Reading an antibody interface with a Pseudomonas NIPSNAP protein

The starting design is an antibody Fv that sits against a mostly helical patch of a NIPSNAP protein from Pseudomonas, using its three VH binding loops and the third loop of VL. Nothing here has been made or assayed: every structure and every effect on binding is a computed prediction.

Target sequence: MITCHVRYIIDPHQINAFERYSRSWIPVVTRMGGQHHGYFLPAEGANNVAYCLFSFSSLADYEQYRQEAAVDPECVRLVEEASELKFIMSYERTFFRPLLA

Starting design: VH: QVQLVQSGAEVKKPGASVKVSCKASGYNIIFYLMNWMRQAPGQGLEWMGWINKYYEATTYADKFQGRVTFTLDTSISTAYMELSRLRSDDTAVYYCARLSYDLRMRGALDIWGQGTLVTVSS VL: DVVMTQSPLSLPVTLGQPASISCRSSQSVPEGDGKSLFHWYLQKPGQSPQLLIYEASSRFSGVPDRFSGSGSGTDFTLKISRVEAEDVGVYYCMQFQVKNLTFGQGTKLEIK

Numbering runs sequentially along each chain, without an antibody numbering scheme. In CDR-H1, VH Phe31 and Tyr32 lie around target Glu80, and VH Leu33 covers target Ala70 and Val71. CDR-H2 runs along the target helix from Arg66 to Ala70 and reaches across to Val79. CDR-H3 meets the stretch from target Ala70 to Val76, while CDR-L3 touches target Gln67 and Val71. Each candidate carries one mutation and is compared with the parent, the best design so far.

The first candidate, VH Y54E in CDR-H2, is predicted to diminish binding sharply. The parent's tyrosine rests against target Val79, whereas the glutamate variant cannot be placed reliably on the target. A charged carboxylate is probably a poor substitute for an aromatic ring beside this hydrophobic side chain. The parent stays.

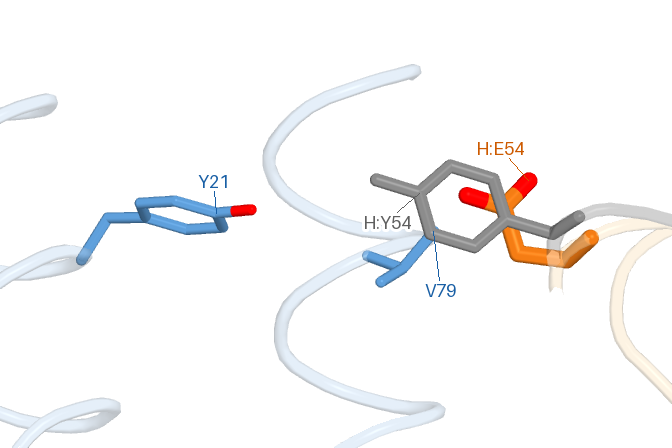
VH Y54E near target Tyr21 and Val79, with the old side chain in gray, the new one in orange and target residues in blue. Throughout, dashed lines are the polar contacts of just the one model drawn; the text goes by what most predictions agree on, which may be fewer bonds.

VH N52Y, in the same loop, is expected to reduce affinity greatly and is dropped. Asparagine lies against target Ala70, and with tyrosine no dependable binding arrangement emerges. A site that holds a compact amide close to a helix may simply lack room for a ring.

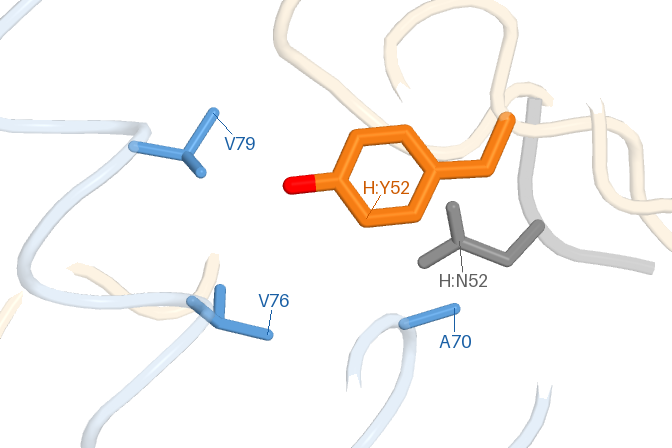
VH N52Y with target Ala70, Val76 and Val79.

With VH Y55I, the mutation is predicted to be very harmful. Tyrosine at this CDR-H2 position touches target Trp25, Arg66, Ala69 and Ala70, and its backbone hydrogen-bonds to Arg66. The candidate's placement is uncertain. Isoleucine is hydrophobic too, but its shorter, branched shape probably cannot span the surface that a flat ring covers. The parent is kept.

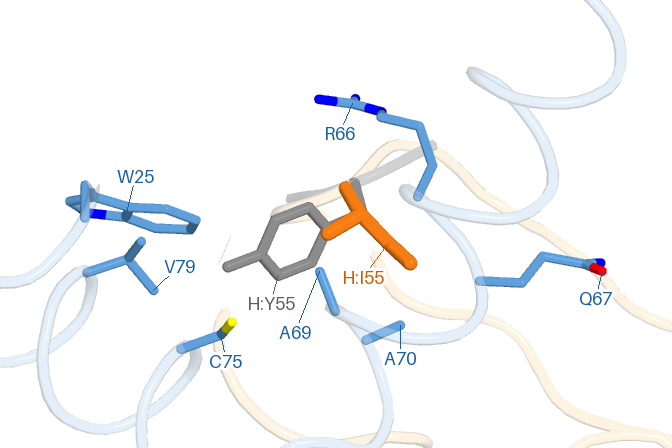
VH Y55I laid onto the parent's pose, with target Trp25, Arg66, Gln67, Ala69, Ala70, Cys75 and Val79.

In CDR-H3, VH L99T is predicted to diminish binding substantially. Leucine makes a hydrophobic contact with target Val71, while the threonine variant has no well-defined position on the target. Threonine is shorter and carries a hydroxyl, so it likely gives up both reach and nonpolar surface. Leucine stays.

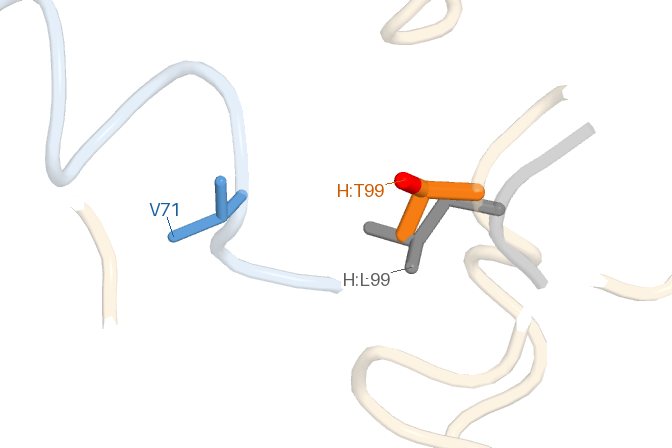
VH L99T beside target Val71.

Farther along that loop, VH L103Y is expected to reduce affinity and is set aside. Leucine leans on target Pro73. Aromatic rings often stack well on proline, but this candidate yields no trustworthy complex, perhaps because the larger side chain is hard to accommodate here.

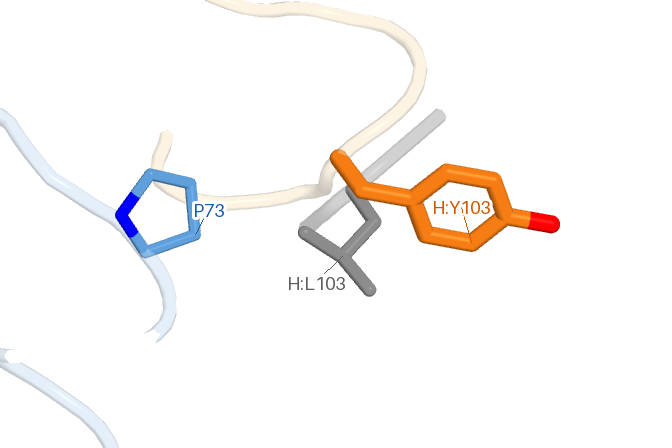
VH L103Y beside target Pro73.

VH Y101A, also in CDR-H3, is predicted to boost binding. Tyrosine touches target Ala70, Val71, Pro73 and Val76 and hydrogen-bonds to the Ala70 backbone; alanine keeps only the Val76 contact. Elsewhere, however, VH Asn52 now bonds to that same backbone, VH Tyr32 reaches target Val76, and VH Trp50 reaches target Val71. Removing the ring seems to let neighboring loops settle closer, so a residue rich in contacts can still be in the way. This candidate becomes the parent.

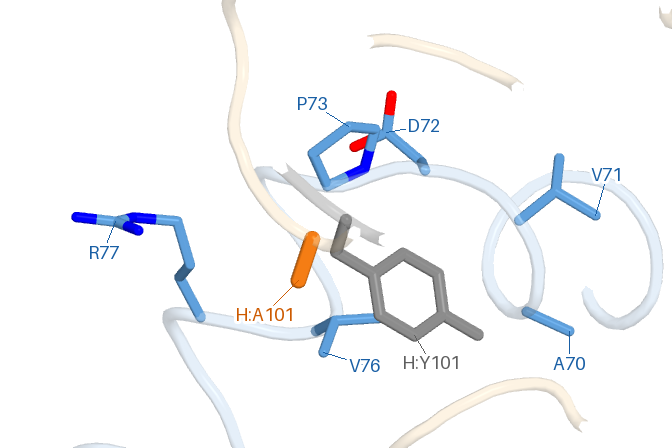
VH Y101A with target Ala70, Val71, Asp72, Pro73, Val76 and Arg77.

In CDR-L1, VL G32R is expected to leave affinity about the same. Glycine has no persistent contact with the target. Arginine brings a positive charge near target Arg31, and a backbone hydrogen bond from VH Glu56 to target Arg66 disappears. Both look unfavorable, so the contacts do not explain the neutral result. The mutation is not carried forward.

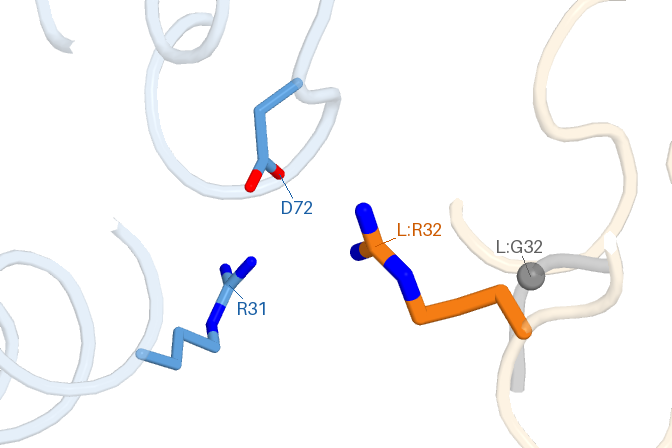
VL G32R near target Arg31 and Asp72.

VH L103P is predicted to be harmless, though no improvement. In this parent, leucine touches target Pro73 and Glu74; proline keeps Pro73 and trades Glu74 for Arg77. Together with the tyrosine result on the earlier parent, this suggests that the position accepts nonpolar side chains of modest size. Leucine is retained.

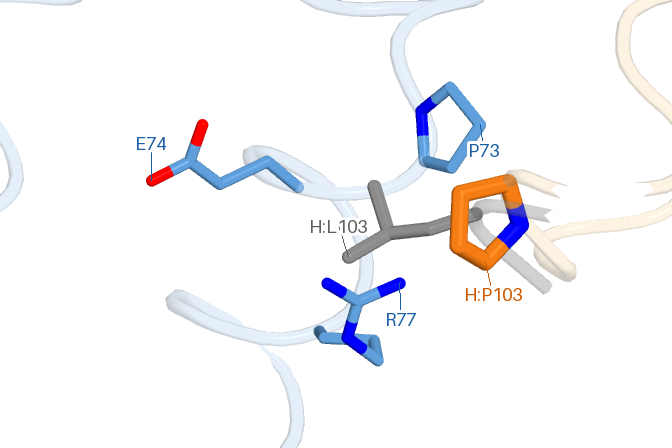
VH L103P with target Pro73, Glu74 and Arg77.

The CDR-H3 mutation VH R106Y is expected to reduce affinity severely. Arginine forms a salt bridge with Asp72, in the target's loop between helices, and also lies against target Pro73. With tyrosine, the binding geometry becomes unreliable. A neutral ring cannot pair with the aspartate's charge, which plausibly accounts for the loss, and arginine stays.

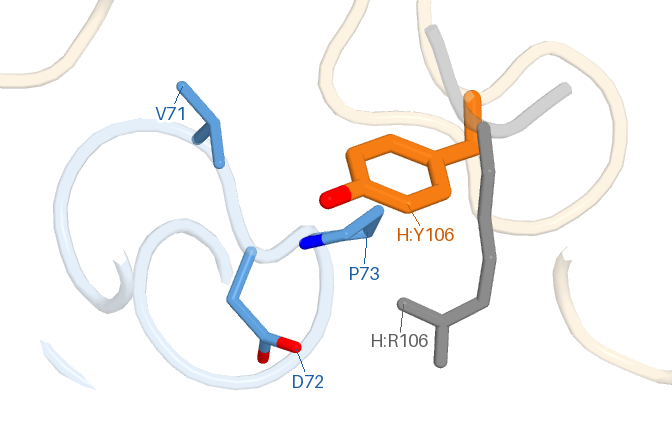
VH R106Y with target Val71, Asp72 and Pro73.

VH L99P is predicted to be harmful and is discarded. Proline does not maintain leucine's contact with target Val71. VH Ala101 also loses target Val76, and VH Glu56 loses its backbone hydrogen bond to target Arg66. Proline has little reach and restricts the backbone, so it may shift CDR-H3 and alter how the whole Fv sits.

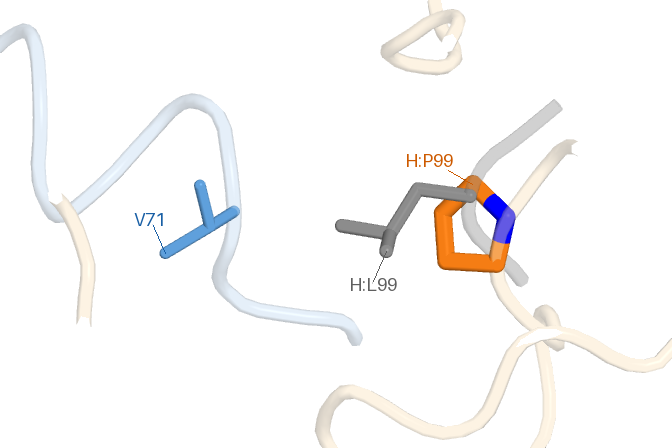
VH L99P beside target Val71.

At the same position, VH L99E is predicted to diminish binding greatly. The leucine contact with target Val71 gives way to a complex too uncertain to interpret. Burying a charge beside valine would be costly, and since both polar replacements fare worse than proline, nonpolar character appears to matter here along with reach. The parent is unchanged.

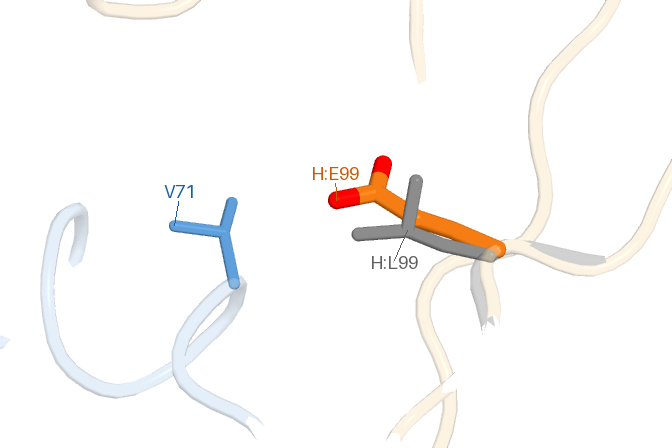
VH L99E laid onto the parent's pose, beside target Val71.

In CDR-H1, VH L33K is expected to reduce affinity steeply and is not kept. The parent's leucine touches target Val71, but the lysine variant finds no convincing placement. Its long, charged side chain would probably be confined against a nonpolar surface, with little access to water.

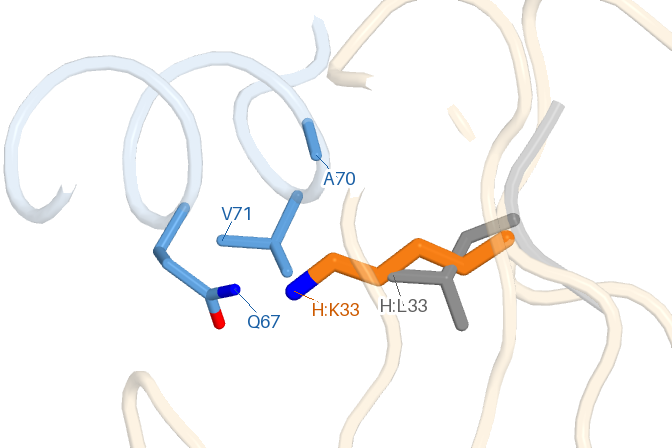
VH L33K laid onto the parent's pose, with target Gln67, Ala70 and Val71.

At the same position, VH L33A is predicted to boost binding strongly. Where leucine presses against target Val71, alanine only grazes Ala70 and Val71. The gains appear at VH Tyr55, which adds a contact with target Val79 and a hydrogen bond to the backbone of target Cys75. A small, uncharged residue may let CDR-H2 seat more fully, something neither leucine nor lysine would allow. The new parent carries VH L33A and Y101A.

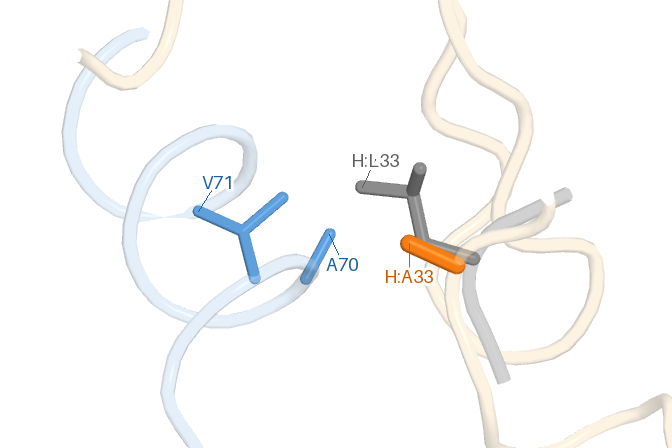
VH L33A with target Ala70 and Val71.

VH Y55F is expected to enhance affinity. Phenylalanine keeps the contacts with target Trp25, Ala69, Ala70 and Val79, and it nestles against Cys75 in place of the hydrogen bond. It no longer engages target Arg66, but VH Glu56 exchanges its backbone hydrogen bond to that arginine for a salt bridge, and VH Ala57 gains contact with target Gln67. Read alongside the isoleucine result, this suggests that the largely nonpolar site needs the ring and does better without the hydroxyl. The mutation joins the parent.

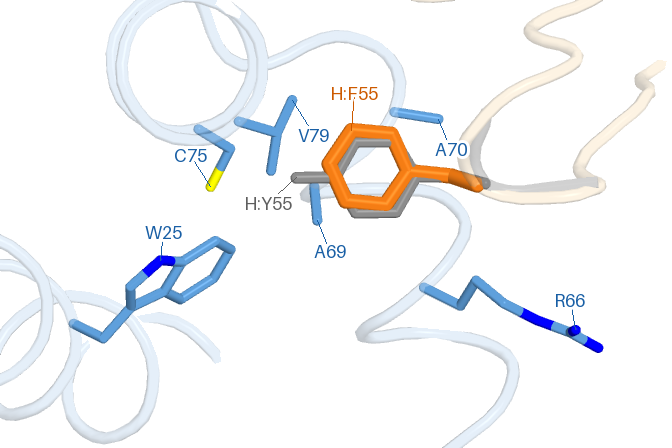
VH Y55F with target Trp25, Arg66, Ala69, Ala70, Cys75 and Val79.

Back in CDR-H3, VH A101Q is predicted to diminish binding. Alanine sits against target Val76, whereas glutamine loses that contact and only brushes target Pro73. With both tyrosine and glutamine ranking below alanine, small size is the likely preference at this position. Alanine stays.

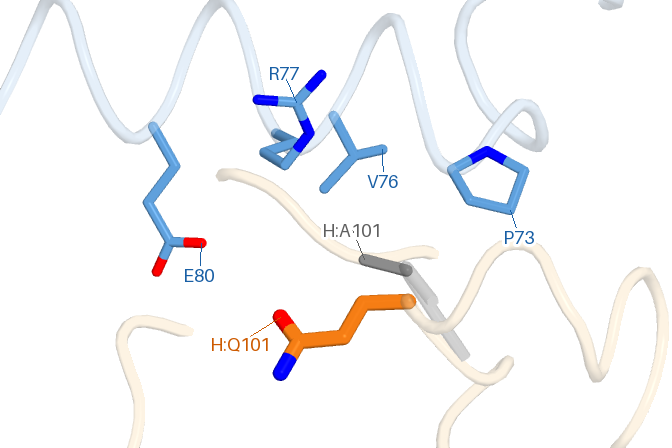
VH A101Q with target Pro73, Val76, Arg77 and Glu80.

For VH Y54F, the prediction is essentially unchanged binding. Either ring rests against target Val79. Nearby, VH Phe55 and Glu56 gain backbone hydrogen bonds to target Arg66 while the Glu56 salt bridge is lost, changes that may offset each other. The hydroxyl seems dispensable, and the earlier glutamate result points to the ring as the useful part. The parent keeps tyrosine.

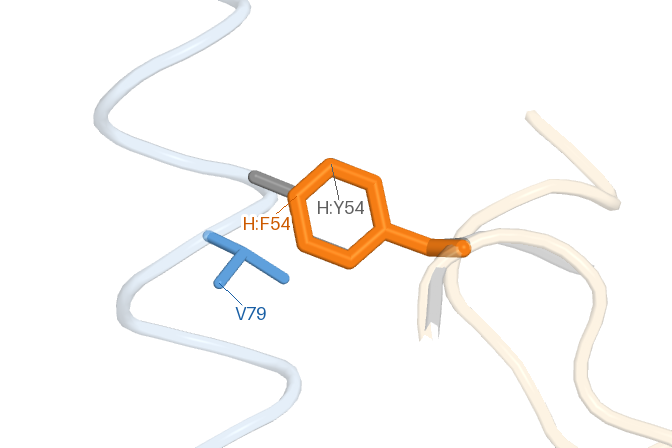
VH Y54F beside target Val79.

The best design overall combines VH L33A, Y55F and Y101A, and it is predicted to bind far better than the starting design.

Final design: VH: QVQLVQSGAEVKKPGASVKVSCKASGYNIIFYAMNWMRQAPGQGLEWMGWINKYFEATTYADKFQGRVTFTLDTSISTAYMELSRLRSDDTAVYYCARLSADLRMRGALDIWGQGTLVTVSS VL: DVVMTQSPLSLPVTLGQPASISCRSSQSVPEGDGKSLFHWYLQKPGQSPQLLIYEASSRFSGVPDRFSGSGSGTDFTLKISRVEAEDVGVYYCMQFQVKNLTFGQGTKLEIK

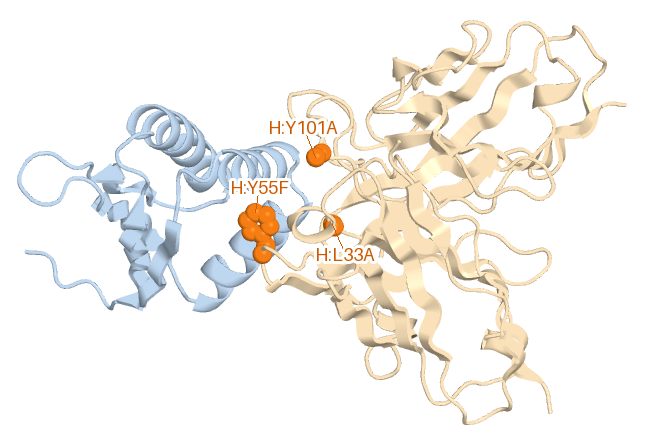
The whole final complex, with the target in pale blue, the binder in pale orange and the side chains that differ from the start as orange spheres.

The predictions favor a binder that fits closely over the nonpolar surface formed by target Ala70, Val71, Pro73, Val76 and Val79. Aromatic rings suit VH 54 and 55: either tyrosine or phenylalanine at 54, and preferably phenylalanine at 55, facing target Trp25 and Cys75. VH Leu99 covers target Val71 together with VH Trp50 and VL Phe96 and Val98, while VH 103 accepts leucine or proline against target Pro73. Alanine is favored at VH 33 and 101, apparently because it leaves room for the surrounding residues to engage, and compact VH Asn52 bonds to the backbone of target Ala70.

Polar contacts surround this modelled core. VH Arg106 pairs with target Asp72 and VH Glu56 with target Arg66, while VH Tyr32 and Thr59 hydrogen-bond to target Glu80 and Gln67, respectively. Of these binder residues, only Arg106 is probed by a mutation, and the prediction favors keeping it. The predictions argue against charge at VH 33, 54 or 99, threonine or proline at VH 99, loss of the ring at VH 55, and added bulk at VH 52, 101 or 103.